Q: The target is a predicted bacterial phage recombinase of the RecA/RadA family.

Target sequence: MAQNYIQPGNVIPIVAPAGGYVTEQVVKSGSIVGIALGSAPQDSICEVALEGVWQVAKATGAAWVPGDKLYWDAAALNFTKTATSNTAAGYAFASAATGDTTGQILLRQIA

Starting minibinder: SLKEAKRMRRIRRASAQLEKLARQVAAAVDSGAGKKAKRRLRRQLKRLRRTLKKIRAPPWMRANVQQAMNMLAE

Structure prediction before any mutation:
């Protein structure tokens, strides 16, 4: 067993900021984008999922096809194919139409 | 069913309003908007939160509304 192993890293603890976290919200911490698995008030630890397929808010105006790279838009609180000023979060898992307001993301921590 | 189709349309409309409000909140925070402007946005977010509960929208939508409200609280 490697002595420098700590944890699998698919769910990580993040200390909730002012305002706290609520279950199922998107959490951005630096370049990390995940989903809160529970509610946590300010200064409490929240478990945040970093992988999986999730139903999420989708920006309208562009269709998704499986494999499209997706970014979290913290200003609009939805996922978009537009990279500029947004945080890479994964890939479209399924198709979504141009006018859809929801879609499915495969969460992946990517550069 | 016709009931589910109507609910999906209401959810779509609420999602569009949430995106609009979220962008307005971000702009208000960036510009250092005054108390009157932030109070107006908070009232609109509370109204949307009530609508989302009434139409039984997915919990992540209410989480997004709360996140936008938290941005105004700082």
């Amino acid at each position: 067993m490697a002595q420098n192993y700590i944890q699998p890293g698919n769910v990580i603890p993040i200390v909730a900021p002012a305002g706290g976290y609520v279950t199922e919200q998107v959490v951005k911490s630096g370049s990390i984008v995940g989903i809160a698995l529970g509610s946590a008030p300010q200064d409490s630890i929240c478990e945040v999922a970093l992988e999986g397929v999730w139903q999420v808010a989708k920006a309208t105006g562009a269709a998704w096809v499986p494999g499209d790279k997706l970014y979290w838009d913290a200003a609009a609180l939805n996922f978009t194919k537009t990279a500029t000023s947004n945080t890479a979060a994964g890939y479209a898992f399924a198709s979504a139409a141009t006018g859809d307001t929801t879609g499915q993301i495969l969460l992946r921590q990517i550069a | 069913s016709l009931k589910e189709a109507k609910r999906m349309r209401r959810i779509r409309r609420a999602s569009a309003q949430l995106e609009k409000l979220a962008r307005q909140v971000a702009a208000a925070v960036d510009s250092g908007a005054g108390k009157k402007a932030k109070r107006r946005l908070r009232r609109q977010l509370k109204r949307l939160r009530r609508t989302l509960k009434k139409i039984r929208a997915p919990p992540w939508m209410r989480a997004n509304v709360q996140q936008a409200m938290n941005m105004l609280a700082e």

A: Every structure and outcome here is computed, not measured.

Q: Do lysine in place of the binder's Arg12 and tyrosine in place of its Arg23 strengthen its hold?

A: No, predicted binding weakens. Arg12 only grazes the target, whereas Arg23 forms a salt bridge with target Asp73. Losing that charge may matter, but the variant cannot be placed reliably, and neither edit is isolated.

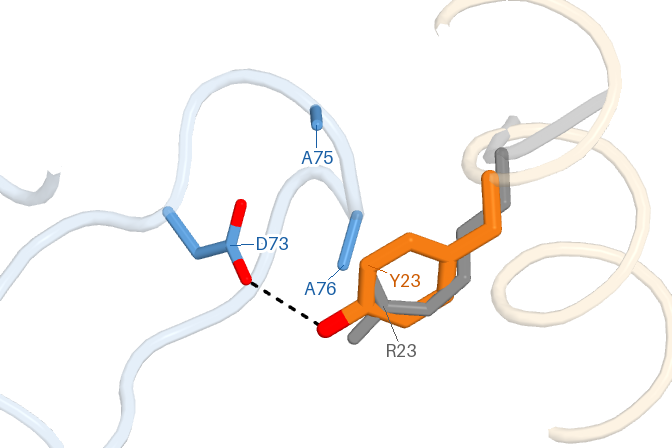
Tyrosine (orange) in place of Arg23 (gray), with target Asp73, Ala75 and Ala76 (blue). Dashes in these pictures mark polar contacts in a single prediction; the description keeps to bonds found in a majority of the models.

Q: How does isoleucine in place of Ala22 change binding?

A: It boosts predicted binding, giving the best design so far. Both residues rest against target Ala76 and Leu77, a nonpolar patch that isoleucine may cover better. Contacts also shift elsewhere, including a new hydrogen bond from binder Trp60 to target Gln55.

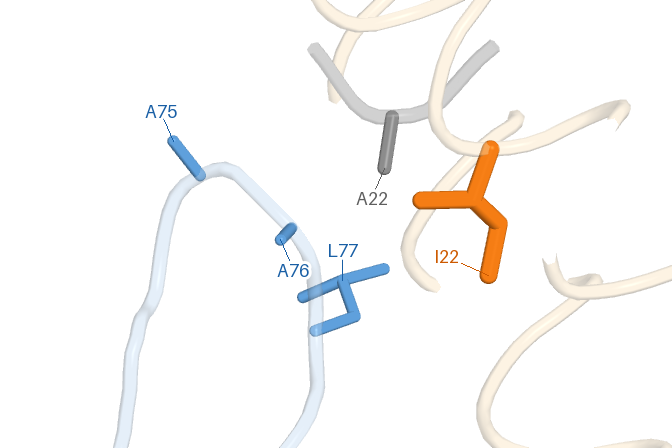
Isoleucine in place of Ala22, with target Ala76 and Leu77.

Q: Would I regret ordering alanine in place of Ile22, arginine in place of Pro59 and proline in place of Trp60?

A: No, predicted binding improves greatly, and all three carry forward. Ala22 keeps isoleucine's partners, and Arg59 turns simple packing against target Glu24 into a salt bridge. Pro60 gives up tryptophan's hydrogen bonds but still lies against target Gln55, Val56 and Ala57. Its compact ring may suit that strand, though this step cannot divide the credit.

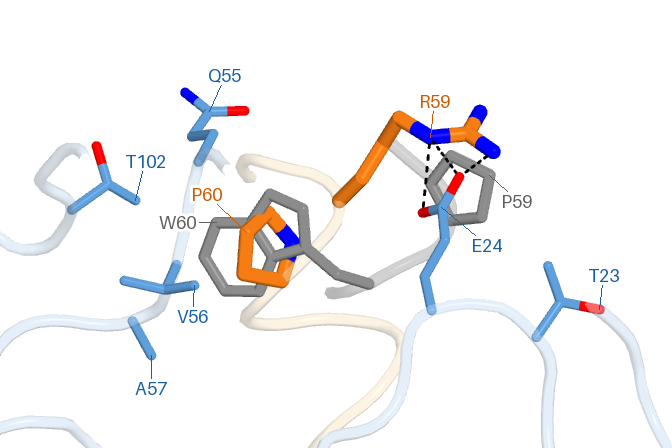
Proline in place of Trp60 and arginine in place of Pro59, with target Glu24, Gln55, Val56 and Ala57.

Q: Could glutamine in place of Glu19, tryptophan in place of Pro60 and lysine in place of Asn70 cost some grip?

A: Yes, the modelled grip loosens sharply. All three gain hydrogen bonds: Gln19 to target Lys58 and Thr60, Trp60 to target Glu24 and Gln55, and Lys70 to target Gly20 and Gln25. However, the binder's first helix loses packing against target Ala76 and Thr101, which may outweigh them.

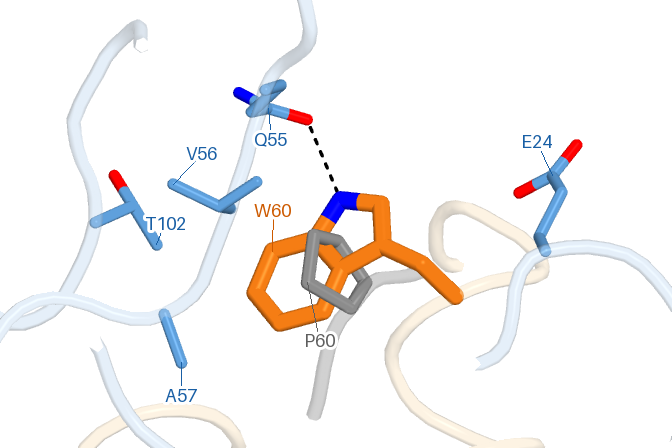
Tryptophan in place of Pro60, with target Glu24, Gln55 and Thr102.

Q: Is binding better with leucine in place of Gln66 and glycine in place of Ala73?

A: Not better; it is predicted to be about unchanged. Leucine meets target Val22 as glutamine does, and binder Ala73 has only a faint contact with target Gly19 to lose.

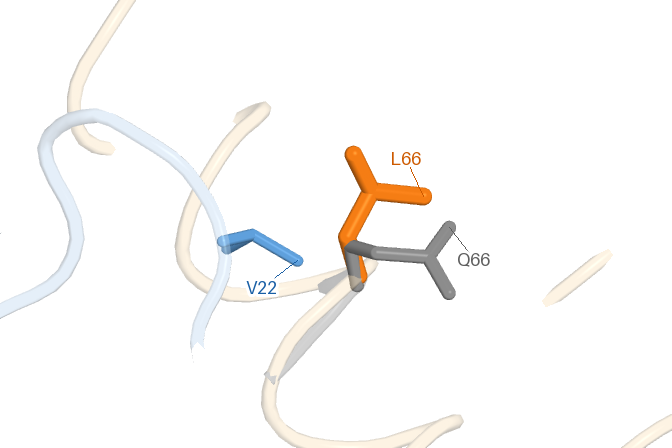
Leucine in place of Gln66, with target Val22.

Q: With methionine in place of Gln66, do we lose affinity?

A: No, predicted affinity is kept. Methionine also leans on target Val22, which seems to accept polar and nonpolar neighbours here. Edits that merely tie are not carried forward.

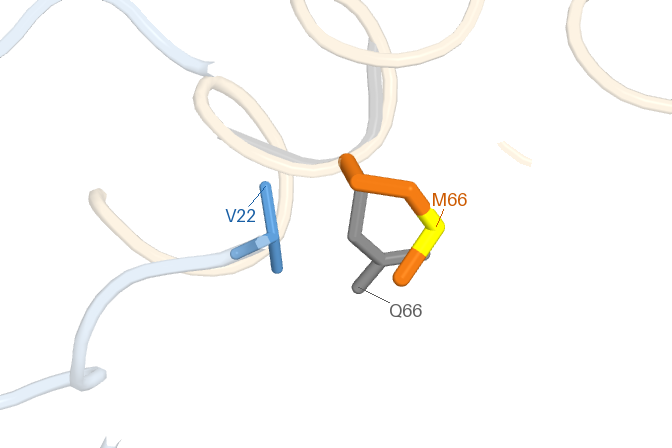
Methionine in place of Gln66, with target Val22.

Q: Do lysine in place of Ala26 and proline in place of Arg59 strengthen the hold?

A: No, computed binding stays roughly where it was. Lys26 retains the contact with target Ala75, while Pro59 loses the salt bridge to target Glu24. Unless lysine compensates, that bridge is dispensable, hinting that Pro60 matters more to the earlier gain.

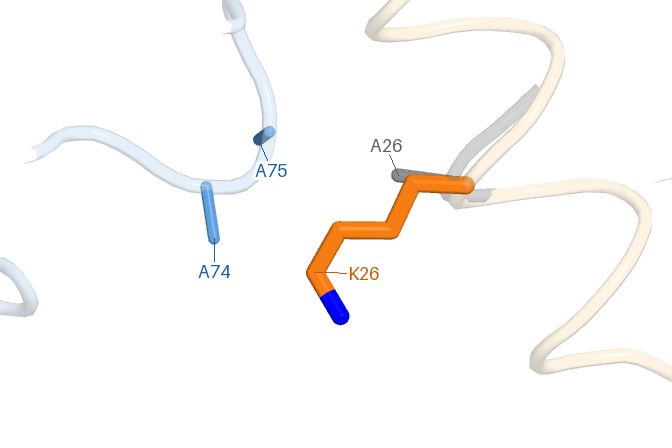
Lysine in place of Ala26, with target Ala74 and Ala75.

Q: What does lysine in place of Arg23 do to binding?

A: It leaves predicted binding about as is. The salt bridge to target Asp73 disappears, but the positive charge remains, as do the backbone hydrogen bond to target Ala75 and the packing there and on neighbouring Ala76.

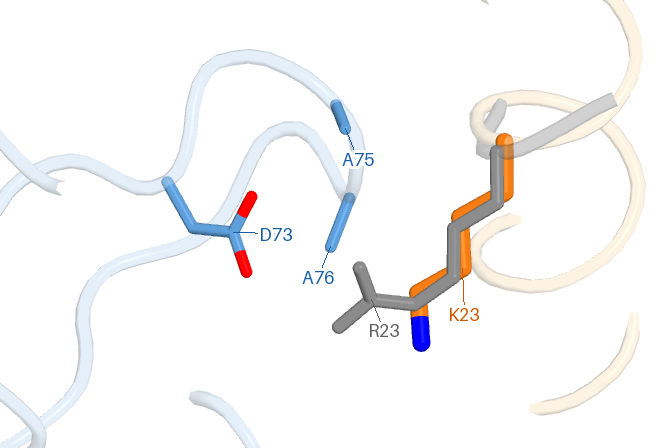
Lysine in place of Arg23, with target Asp73, Ala75 and Ala76.

Q: Would I regret ordering asparagine in place of Ala63?

A: Not really; predicted binding is about unchanged. Alanine only brushes the target from Val22 to Gln25. Asparagine settles against target Val22, to no evident benefit.

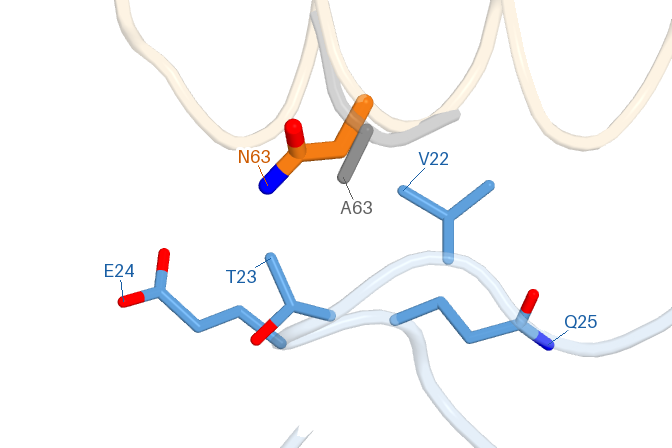
Asparagine in place of Ala63, with target Val22, Glu24 and Gln25.

Q: Could glutamate in place of Arg23 cost the binder some grip?

A: Yes, the modelled grip loosens. The backbone bond to target Ala75 survives, but the bridge to target Asp73 and packing against target Ala76 go. Since lysine manages without the bridge, charge repulsion or lost packing is the likelier cause.

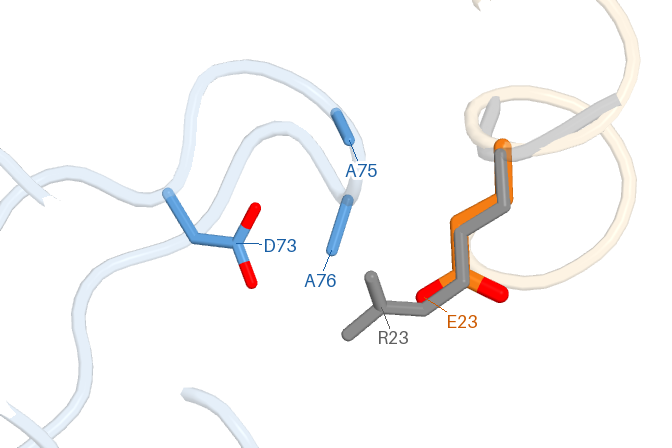
Glutamate in place of Arg23, with target Asp73, Ala75 and Ala76.

Q: Is binding better with isoleucine in place of Asn70, or not?

A: It is predicted to be worse. Asn70, on the binder's third helix, lies against Gly19 in a target loop. Isoleucine keeps that contact and adds target Val22, so the contacts do not explain the loss.

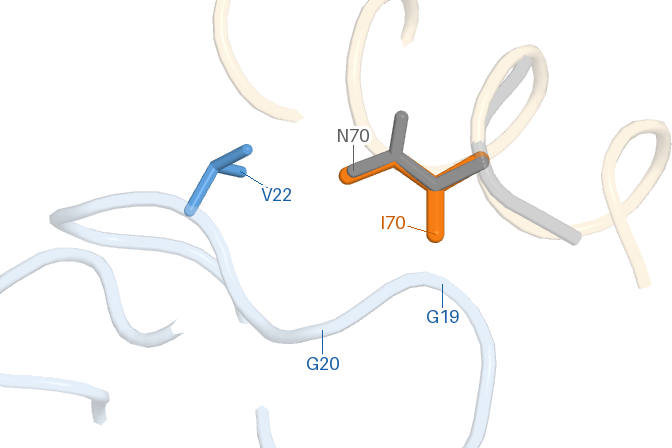
Isoleucine in place of Asn70, with target Gly19, Gly20 and Val22.

Q: With alanine in place of Ser15 and valine in place of Ala63, do we lose affinity?

A: No, we gain predicted affinity, and this becomes the best design so far. Ala15 touches target Thr101 as serine does, while Val63 sits against target Glu24 and Gln25, which alanine scarcely reaches. Binder Arg59 also adds packing against target Glu24, and Pro60 against target Thr102. Valine may fill a small gap, but neither edit is tested alone.

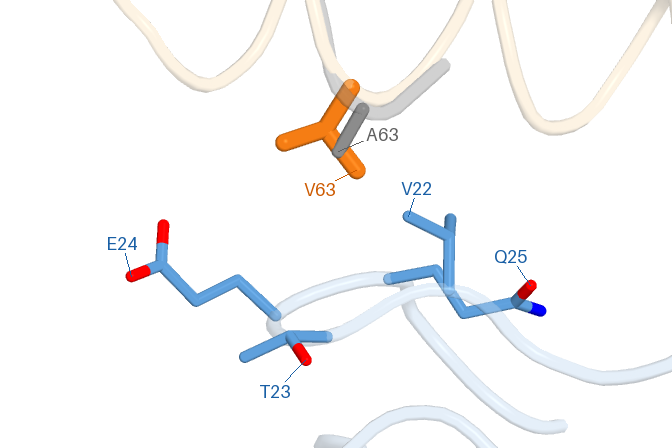
Valine in place of Ala63, with target Glu24 and Gln25.

Q: Do asparagine in place of Arg59 and isoleucine in place of Asn64 strengthen the hold?

A: No, computed binding stays about level. Asn59 trades the salt bridge and packing with target Glu24 for a hydrogen bond. Ile64 loses the hydrogen bond to the backbone of target Leu77, but stays against that residue and also reaches target Ala57. Gains and losses may cancel.

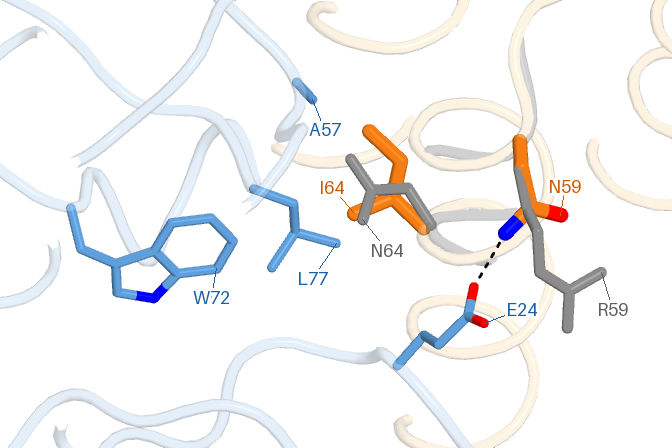
Isoleucine in place of Asn64 and asparagine in place of Arg59, with target Glu24, Ala57 and Leu77.

Q: How do valine in place of Arg23, arginine in place of Met61 and serine in place of Ala68 change binding?

A: They erode predicted binding severely. Met61 only skims target Thr101, and Ala68 target Leu77. Valine removes the positive charge beside target Asp73, a plausible cause, but the variant has no dependable modelled position, and any of the three could be responsible.

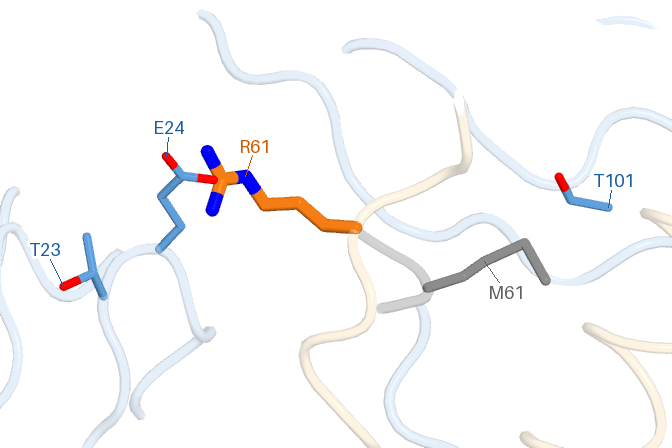
Arginine in place of Met61, laid onto the earlier design's pose, with target Thr23, Glu24 and Thr101.

Q: Is glutamate in place of Asn70 something I'd regret ordering?

A: Not really; expected binding is much the same, although the contact with target Gly19 becomes faint. Given that isoleucine keeps the contact and fares worse, polarity may matter more here than packing.

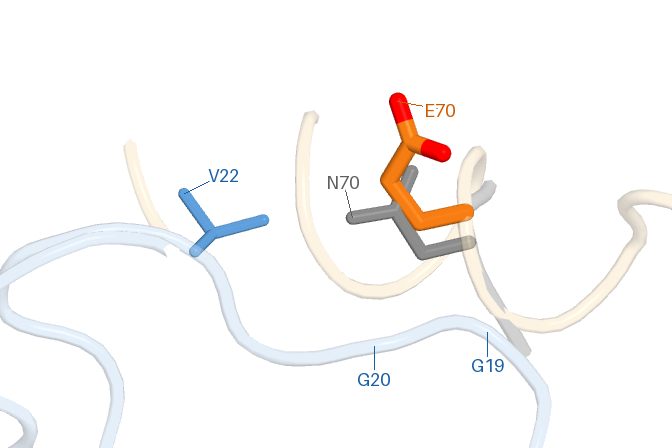
Glutamate in place of Asn70, with target Gly19, Gly20 and Val22.

Q: Could arginine in place of Pro60 cost some grip?

A: Yes, the predicted grip loosens greatly. Arginine gains a salt bridge with target Glu24 and still meets target Gln55, Val56 and Thr102, but loses target Ala57. As this edit stands alone, it suggests that proline's compact fit, or its rigid backbone near the start of the third helix, is worth more than an extra charge pair.

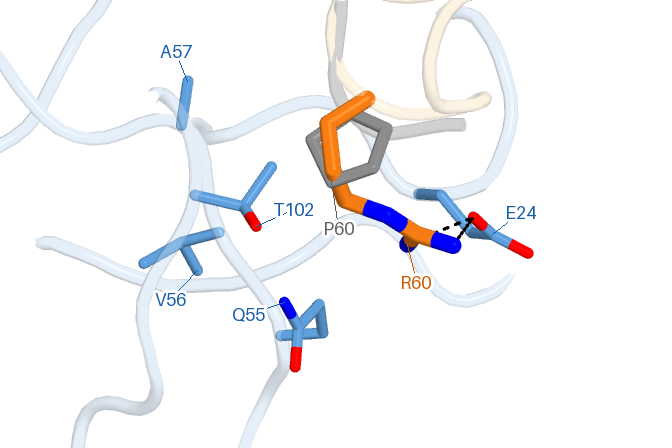
Arginine in place of Pro60, with target Glu24, Gln55, Val56, Ala57 and Thr102.

Q: Is binding better with histidine in place of Val63 and isoleucine in place of Asn70?

A: No, it is computed to be far worse. His63 adds a hydrogen bond to target Glu24 but loses target Gln25, and binder Arg59 loses its packing against target Glu24. Ile70 stays against target Gly19. Isoleucine is unfavorable alone in an earlier step, and histidine's bulkier ring may add to the harm.

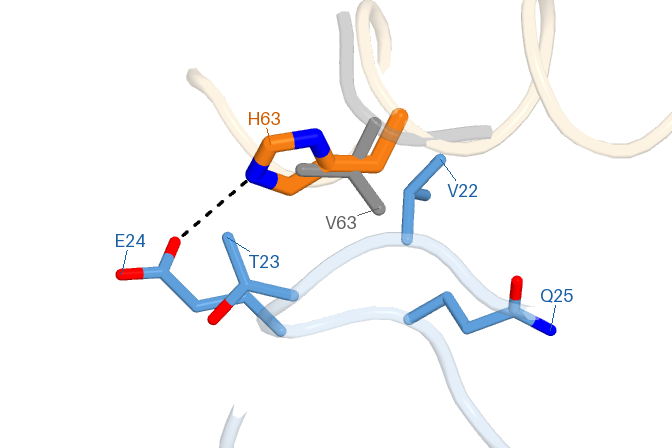
Histidine in place of Val63, with target Glu24 and Gln25.

Q: If we put threonine in place of Arg12, do we lose affinity?

A: No, predicted affinity is roughly kept. In the best design so far, Arg12 touches target Gly99 and hydrogen-bonds to its backbone. Threonine hardly reaches that loop, so the bond appears to contribute little.

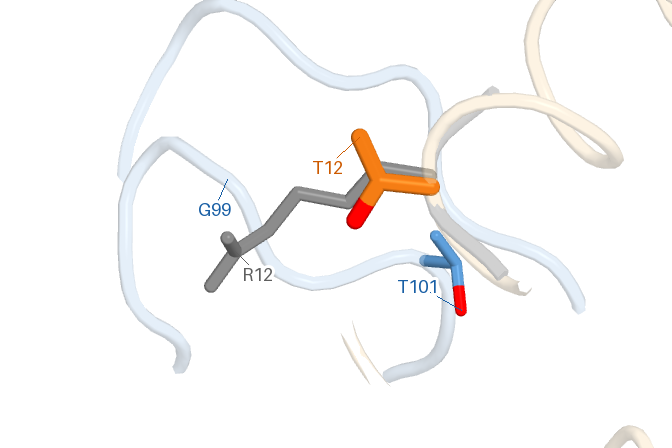
Threonine in place of Arg12, with target Gly99 and Thr101.

Q: Does leucine in place of the binder's Ala73 strengthen the hold?

A: No, modelled binding stays roughly where it was. Ala73, in the binder's tail, only grazes target Gly19, and leucine finds no lasting contact.

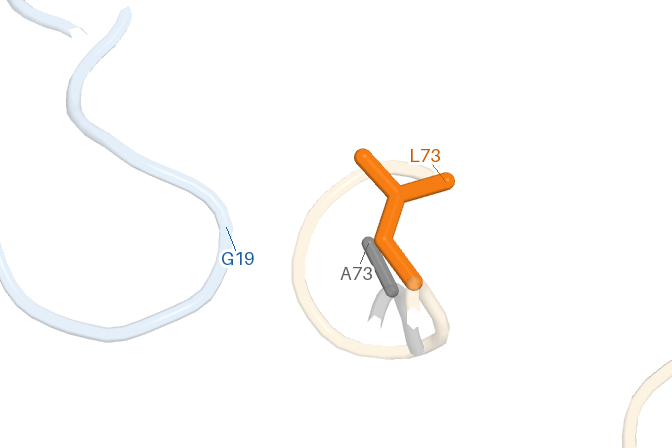
Leucine in place of Ala73, with target Gly19.

Q: Which design comes out best overall?

A: The one with alanine in place of Ser15, arginine in place of Pro59, proline in place of Trp60 and valine in place of Ala63. It is predicted to bind far better than the start, with a confidently modelled interface.

Its sequence: SLKEAKRMRRIRRAAAQLEKLARQVAAAVDSGAGKKAKRRLRRQLKRLRRTLKKIRAPRPMRVNVQQAMNMLAE

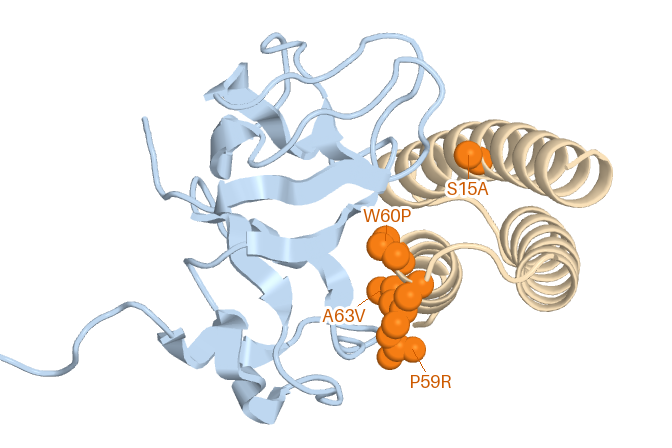
The whole final complex, with the target pale blue, the binder pale orange and the side chains that differ from the start as orange spheres.

Q: What does this target want from a binder?

A: The predictions favor two helices presenting mostly compact side chains. On the third helix, they favor proline at 60 against the target strand from Gln55 to Ala57, and a polar residue at 70. Valine at 63, against target Glu24 and Gln25, is favored together with alanine at 15 on the first helix, against target Thr101. That helix also does well with a nonpolar residue at 22, on target Ala76 and Leu77, and arginine or lysine at 23, near target Asp73.

Binder positions 12, 26, 59, 64, 66 and 73 appear more forgiving. The predictions disfavor glutamate at 23, arginine at 60 and isoleucine at 70, and, less certainly, tryptophan at 60 and histidine at 63. Extra hydrogen bonds or salt bridges seem a poor trade when they cost close packing.